Substitutions in a minibinder against a Bacillaceae helix-turn-helix regulator

The target is a helix-turn-helix transcriptional regulator from Bacillaceae, or possibly one domain of it.

Target sequence: MVSNGLKKIRNKQGMSISELARRANVNRMTITNIENMKTTPNLDTVIAICKVFEMKVDDIFFESCVNHELQKRGGV

Starting binder, 80 residues: SRAADRVFARMSPRLRRRLLRITRRVIRRLGRGASLQAIVREVYAAMARDPRGAQTLALFATEADQKAFLARLIDEVLNQ

The predicted pose of the binder on its target:
Amino acid sequence: MVSNGLKKIRNKQGMSISELARRANVNRMTITNIENMKTTPNLDTVIAICKVFEMKVDDIFFESCVNHELQKRGGV
Amino acid sequence: SRAADRVFARMSPRLRRRLLRITRRVIRRLGRGASLQAIVREVYAAMARDPRGAQTLALFATEADQKAFLARLIDEVLNQ
Repeated sequence: MVSNGLKKIRNKQGMSISELARRANVNRMTITNIENMKTTPNLDTVIAICKVFEMKVDDIFFESCVNHELQKRGGV
Repeated sequence: SRAADRVFARMSPRLRRRLLRITRRVIRRLGRGASLQAIVREVYAAMARDPRGAQTLALFATEADQKAFLARLIDEVLNQ
């Protein structure tokens, strides 16, 4: 299962699912499925989303696996 | 990924071109309709078969950092 930070980034910018879908030229369901980790986007969709946010692929599509700001770290 | 950023920044221009060439070839072979997961998997395989690619992958302690590095290569290809 490929984890991603799309929902977090979209919400941080105050952007609706509908607005992201419009700007990336994809269906709202495509955005919903990616955010819920039900599908892995194709490369064209990845490019379009990255351009909307002016961010790199690994900032959006690999960040949530390594982004621990919302999770407490175990240990000391 | 800070590890991926460090390796990417420190690569020689020659190594950078070599790894980007590998990445570009995979993307051209699979096509832009292929899933990101499939592209990452195939770039990893191609990198592992290349002696310099394998050396570069070995710099990372975790699979997550390797994937982040491969994603940086993919991003670089897509923005050229």

All structures here are computed models of the complex, and the binding outcomes are predictions drawn from them, not measurements.

The first variant is D75K. Binder Asp75, in helix 5, rests against target Lys56 and Val57 and hydrogen-bonds to the Val57 backbone. Our model suggests that D75K severely hinders recognition of the target, so the starting design stays. The binder cannot be placed reliably, which leaves no new contacts to inspect. A long, positive side chain may be unwelcome beside target Lys56.

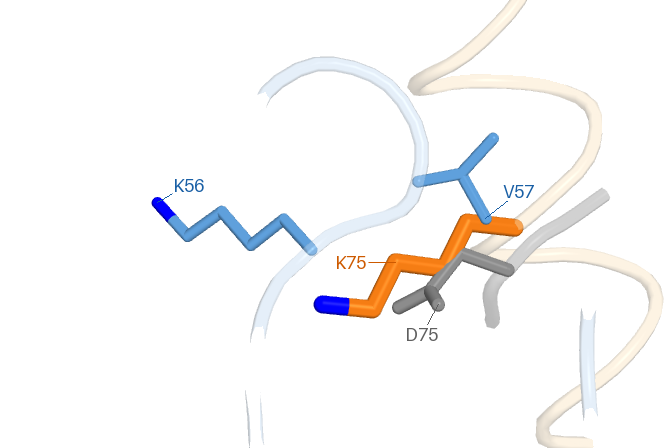
D75K, with the old side chain in gray, the new one in orange, and target Lys56 and Val57 in blue. Each close-up shows one of several predicted models, with close polar atoms joined by dashes; the discussion ignores those that don't recur across predictions.

D75N replaces the same aspartate, beside target Lys56 and Val57, with its neutral amide. Here the call is that predicted binding is up, and this becomes the best design so far. Asn75 keeps the old contacts, and binder Arg72 gains a salt bridge with target Asp58. Asparagine probably helps by preserving size and hydrogen bonding while removing a negative charge near Asp58.

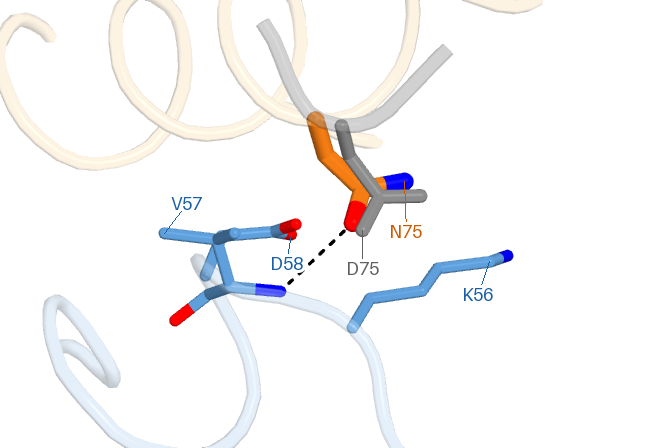
D75N with target Lys56, Val57 and Asp58.

Q37K changes a helix 3 glutamine that touches and hydrogen-bonds to target Thr40. Given Q37K, the binder is expected to bind the target much as before, and Gln37 stays. Lysine still contacts Thr40 but loses the hydrogen bond, which suggests that this bond contributes little.

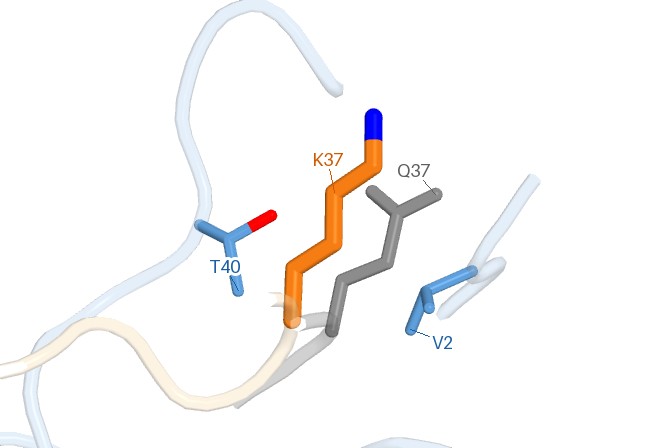
Q37K with target Val2 and Thr40.

R32K/N75V changes two sites. Binder Arg32, in a loop, lies against target Leu43 and Asp44, with a backbone hydrogen bond to the former and a salt bridge to the latter. Binder Asn75 meets target Lys56 and Val57. This variant is predicted to bind far worse and is dropped. Lys32 keeps only the backbone bond, and Val75, whose side chain cannot hydrogen-bond, only touches Val57. Binder Leu36 also loses target Val57 and Phe61, and binder Ala71 loses target Asp58. Either substitution, or both, could be responsible.

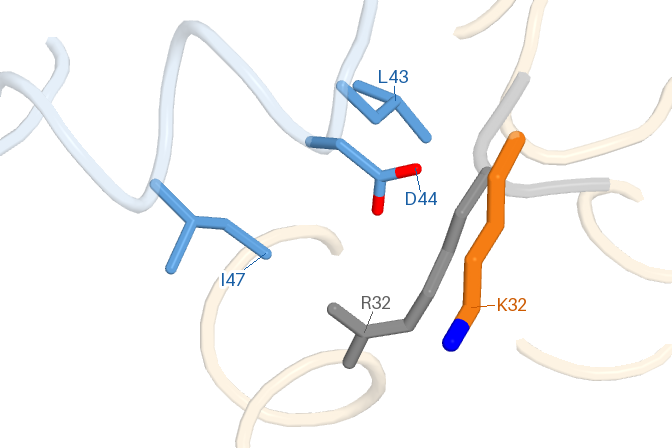
R32K with target Leu43, Asp44 and Ile47.

N75P replaces the asparagine that contacts target Lys56 and bonds to the Val57 backbone. Against the best design so far, it loses on predicted binding, so Asn75 stays. Pro75 touches only Val57, without the hydrogen bond. Binder Leu36 parts from target Val57, and binder Ala71 from target Asp58. Proline may strain helix 5 as well as removing the bond, and the easing of a like-charge approach between binder Asp5 and target Asp58 apparently does not compensate.

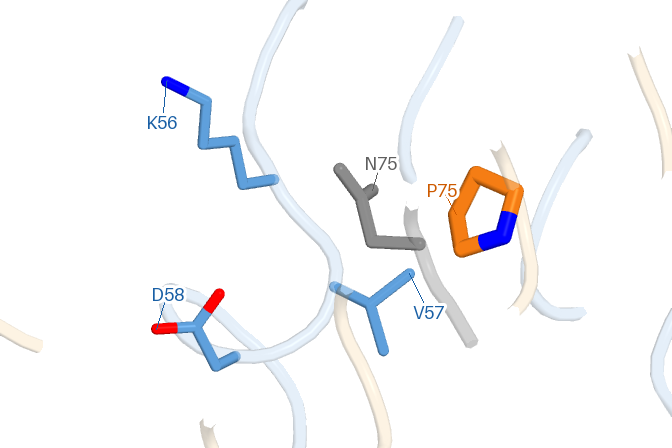
N75P with target Lys56, Val57 and Asp58.

V40Y enlarges a helix 3 valine that sits against target Phe62. Our model suggests that it greatly hinders recognition, and it is not kept. Tyr40 still meets Phe62, but binder Lys67 no longer does, and binder Asp5 moves away from target Asp58. The aromatic ring may crowd a space that valine already fills adequately.

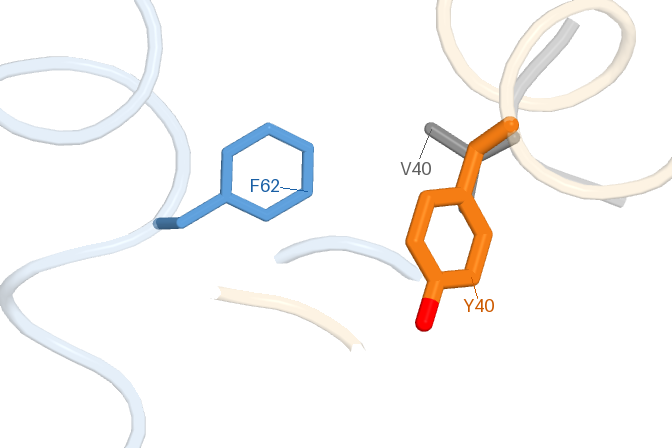
V40Y with target Phe62.

L36T alters a helix 3 leucine that nestles among target Val46, Val57, Phe61 and Phe62 and shares a backbone hydrogen bond with target Pro41. The call for L36T is that predicted binding is sharply down, and Leu36 stays. The model finds no dependable arrangement for the complex. Threonine is shorter and more polar, so it likely leaves this hydrophobic pocket poorly filled.

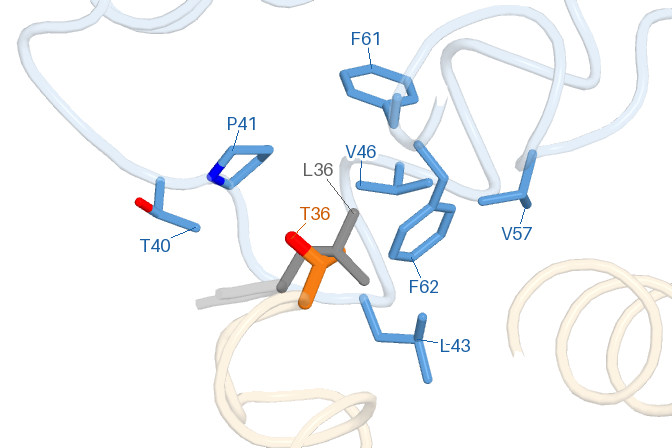
L36T with target Pro41, Val46, Val57, Phe61 and Phe62.

A71N changes a helix 5 alanine lying against target Asp58 and Phe62. Given A71N, the binder is expected to bind much worse, so Ala71 is retained. Asn71 keeps only Phe62, and the binder shifts on the target. Binder Asn75 gains contact and a hydrogen bond with target Asp58, and binder Leu78 reaches target Val57. Meanwhile binder Ile27 loses target Leu43, and binder Lys67 loses Phe62. The shift suggests there is little room here for more than a methyl group.

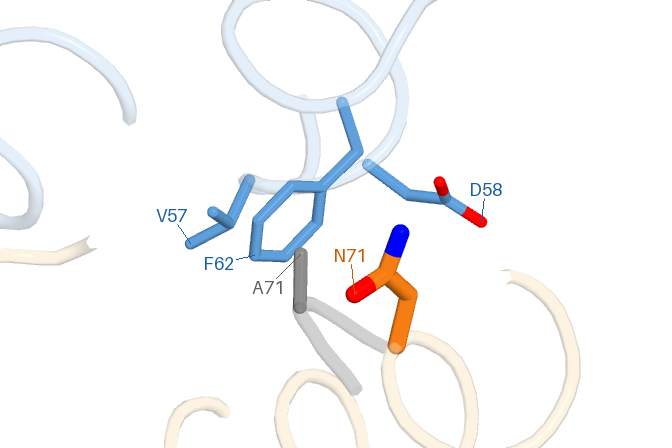
A71N with target Val57, Asp58 and Phe62.

S35T adds a methyl group to a loop serine that touches target Thr40. The variant is predicted to bind about equally and is not carried forward. Thr35 makes the same contact, so either small hydroxyl side chain seems to serve.

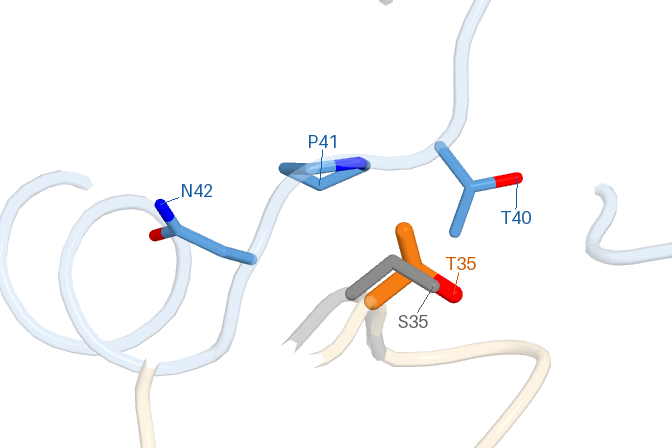
S35T with target Thr40, Pro41 and Asn42.

L36V shortens the leucine that contacts target Val46, Val57, Phe61 and Phe62. Against the best design so far, it loses heavily on computed binding and is set aside. Val36 keeps Val46, Phe62 and the backbone bond to target Pro41, but no longer reaches Val57 or Phe61. Binder Lys67 also loses Phe62. Hydrophobicity alone appears insufficient without leucine's reach.

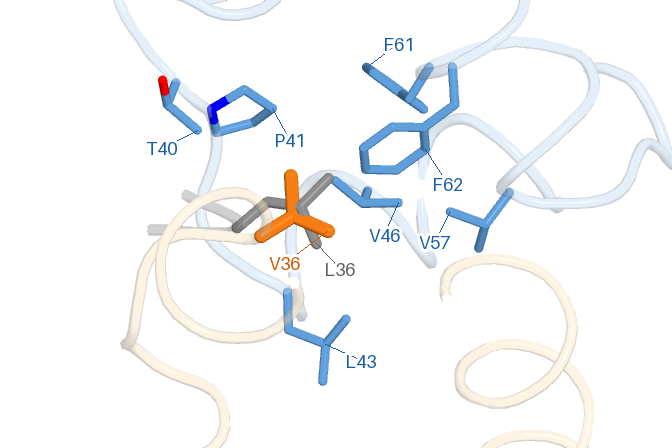
L36V with target Pro41, Val46, Val57, Phe61 and Phe62.

L36I/A71W changes both that pocket leucine and the binder alanine beside target Asp58 and Phe62. Our model suggests that the pair strongly hinders recognition, and neither is kept. No trustworthy binding geometry emerges. Isoleucine branches closer to the backbone than leucine, and tryptophan is far larger than alanine, so either could spoil the fit.

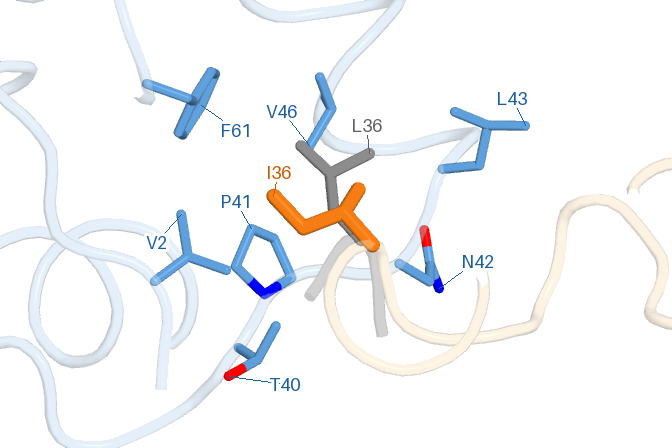
L36I with target Pro41, Leu43, Val46 and Phe61.

K67Q neutralizes a helix 5 lysine that leans on target Phe62. The call is that predicted binding is up, and K67Q joins D75N in the best design so far. Gln67 touches the same ring, so the contacts do not explain the gain. A neutral side chain may simply be easier to accommodate beside a hydrophobic surface.

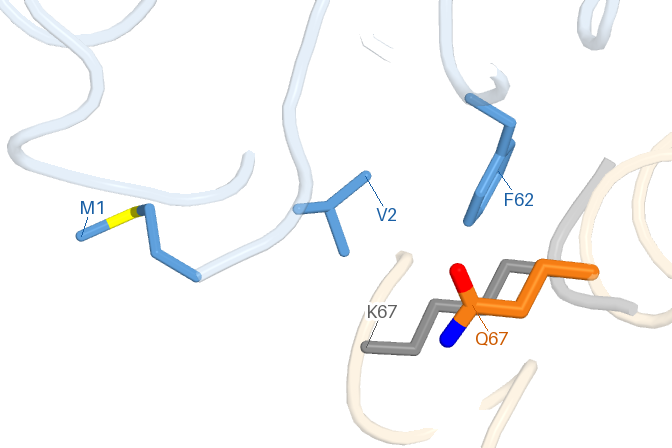
K67Q with target Met1, Val2 and Phe62.

V40W/N75Y puts aromatic rings in place of binder Val40, which touches target Phe62, and binder Asn75, which meets target Lys56 and bonds to the Val57 backbone. Given both, the binder is expected to bind far worse, and the pair is discarded. Its position on the target is too uncertain to interpret. Crowding at position 40 and loss of the amide at 75 would each fit earlier variants, but their effects cannot be separated here.

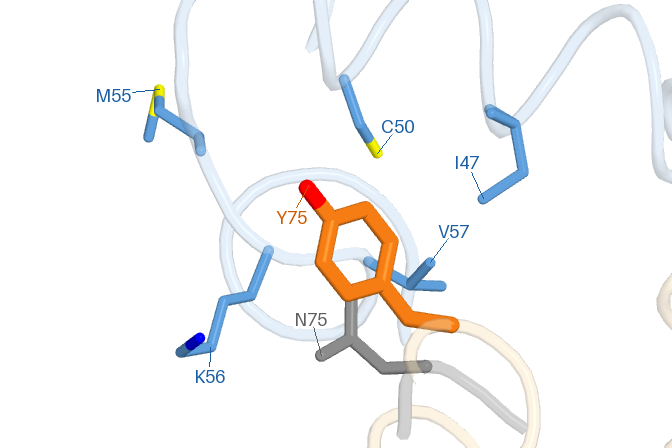
N75Y with target Ile47, Cys50, Met55, Lys56 and Val57.

G33H adds a side chain to a loop glycine that only grazes target Asn42. This variant is predicted to bind about equally, and Gly33 stays. His33 brushes target Asn42 and Asp44. Binder Arg32 gains a backbone hydrogen bond with Asp44, while binder Ile27 loses target Leu43. The position seems peripheral enough to accept a ring without benefiting from it.

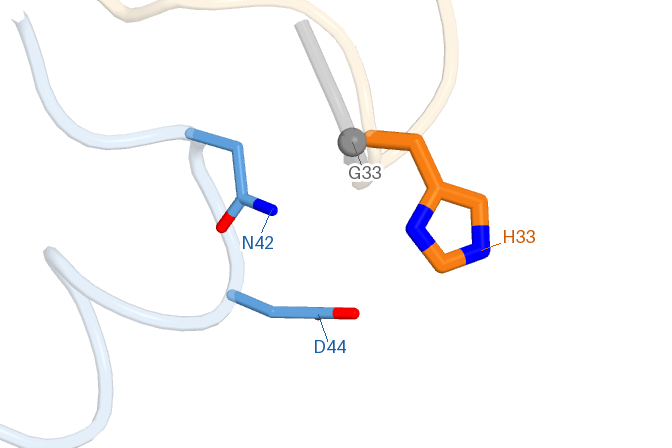
G33H with target Asn42 and Asp44.

L36M puts a flexible, unbranched side chain in place of the leucine among target Val46, Val57, Phe61 and Phe62. Against the best design so far, it loses on predicted binding, and Leu36 remains. Met36 holds Val46, Phe62 and the backbone bond to target Pro41, but loses Val57 and Phe61. Methionine's length may explain why the penalty is milder than valine's, although their pocket contacts are alike. Leucine's forked tip appears to fit best.

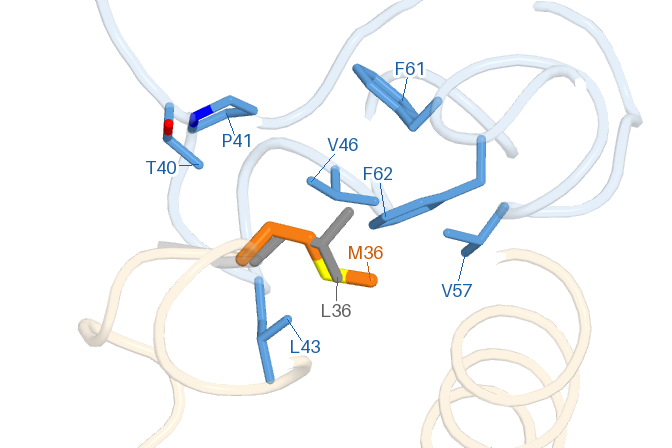
L36M with target Pro41, Val46, Val57, Phe61 and Phe62.

I27V trims a helix 2 isoleucine resting on target Leu43. Our model suggests that it leaves recognition about unchanged, and Ile27 stays. Val27 makes only glancing contact with Leu43, and binder Arg32 gains a backbone hydrogen bond with target Asp44. The weakened contact may be minor, or the new bond may offset it.

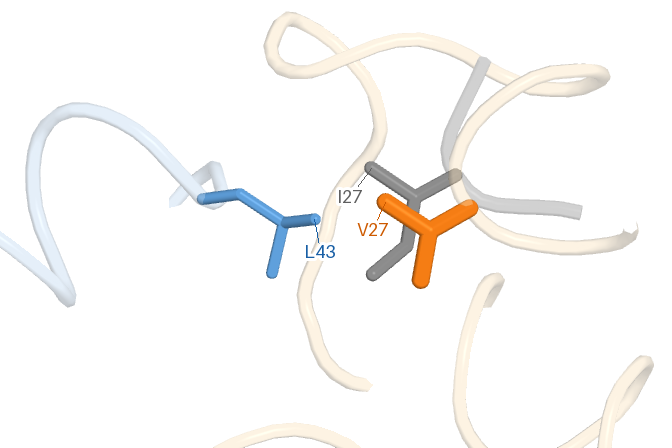
I27V with target Leu43.

I27P/A68N changes that same neighbor of target Leu43, along with a helix 5 alanine that scarcely reaches target Asp58 and Phe62. The call for the pair is that predicted binding is far down, and neither is kept. Pro27 only skims Leu43, and Asn68 lightly touches target Asp58, Phe62 and Glu63. Binder Arg72 no longer rests on target Lys56. Proline may disrupt helix 2, but A68N is not tested alone and could contribute.

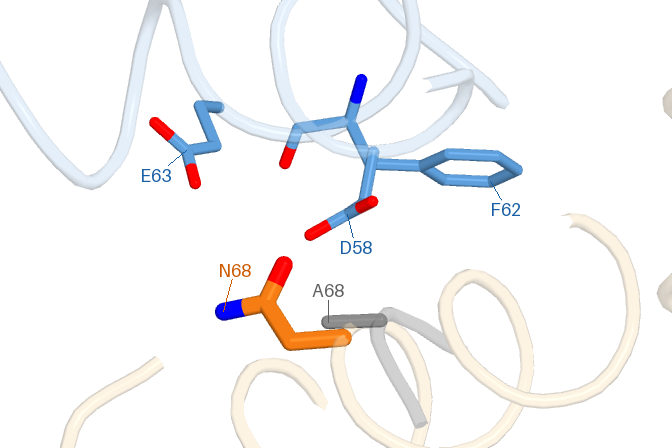
A68N with target Asp58, Phe62 and Glu63.

R32Y/A68R replaces the loop arginine, which has a backbone bond to target Leu43 and a salt bridge to target Asp44, and the alanine at the fringe of target Asp58 and Phe62. Given this pair, the binder is predicted to bind better, and both are carried forward. Tyr32 gives up the salt bridge but lies across target Leu43, Asp44 and Ile47, with backbone hydrogen bonds to Leu43 and Asp44. Arg68 settles against Phe62. Broader coverage of hydrophobic surface is a plausible reason, though neither substitution can be credited alone.

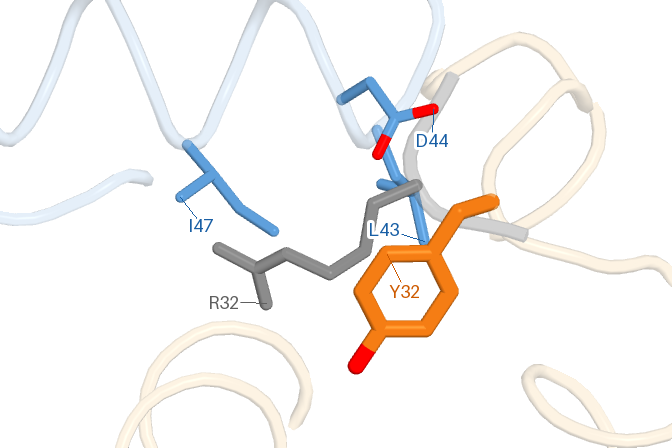
R32Y with target Leu43, Asp44 and Ile47.

The best design overall carries R32Y/K67Q/A68R/D75N. It is predicted to bind far better than the starting design, and its interface is modeled with confidence.

Final sequence: SRAADRVFARMSPRLRRRLLRITRRVIRRLGYGASLQAIVREVYAAMARDPRGAQTLALFATEADQQRFLARLINEVLNQ

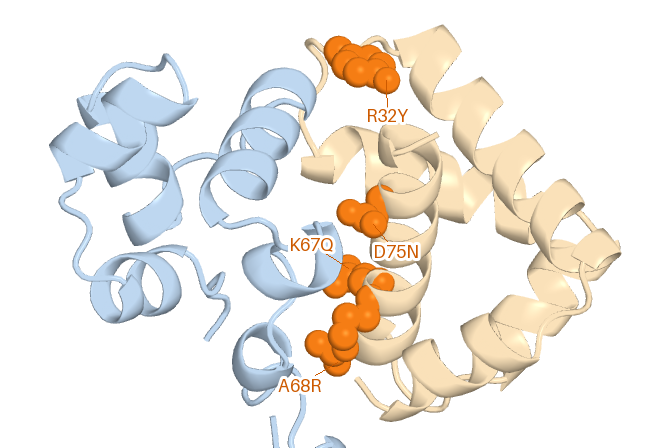
The final complex, with the target in pale blue, the binder in pale orange, and the side chains of R32Y/K67Q/A68R/D75N as orange spheres.

The predictions favor a binder that fills the pocket formed by target Val46, Val57, Phe61 and Phe62 with leucine at position 36, in preference to threonine, valine or methionine. Around target Phe62, they favor small side chains at the close-fitting binder positions, Val40 and Ala71, and neutral glutamine over lysine at 67. At binder position 75, they favor a compact, uncharged amide that hydrogen-bonds to the target Val57 backbone. They also favor binder Tyr32 and Arg68 as a pair, with the tyrosine covering target Leu43 and Ile47 while its loop bonds to the target backbone.

Binder positions 27, 33, 35 and 37 tolerate the single substitutions tried, without predicted gain. The models argue against added bulk at 40 or 71, a charge of either sign at 75, and proline in the contacting helices.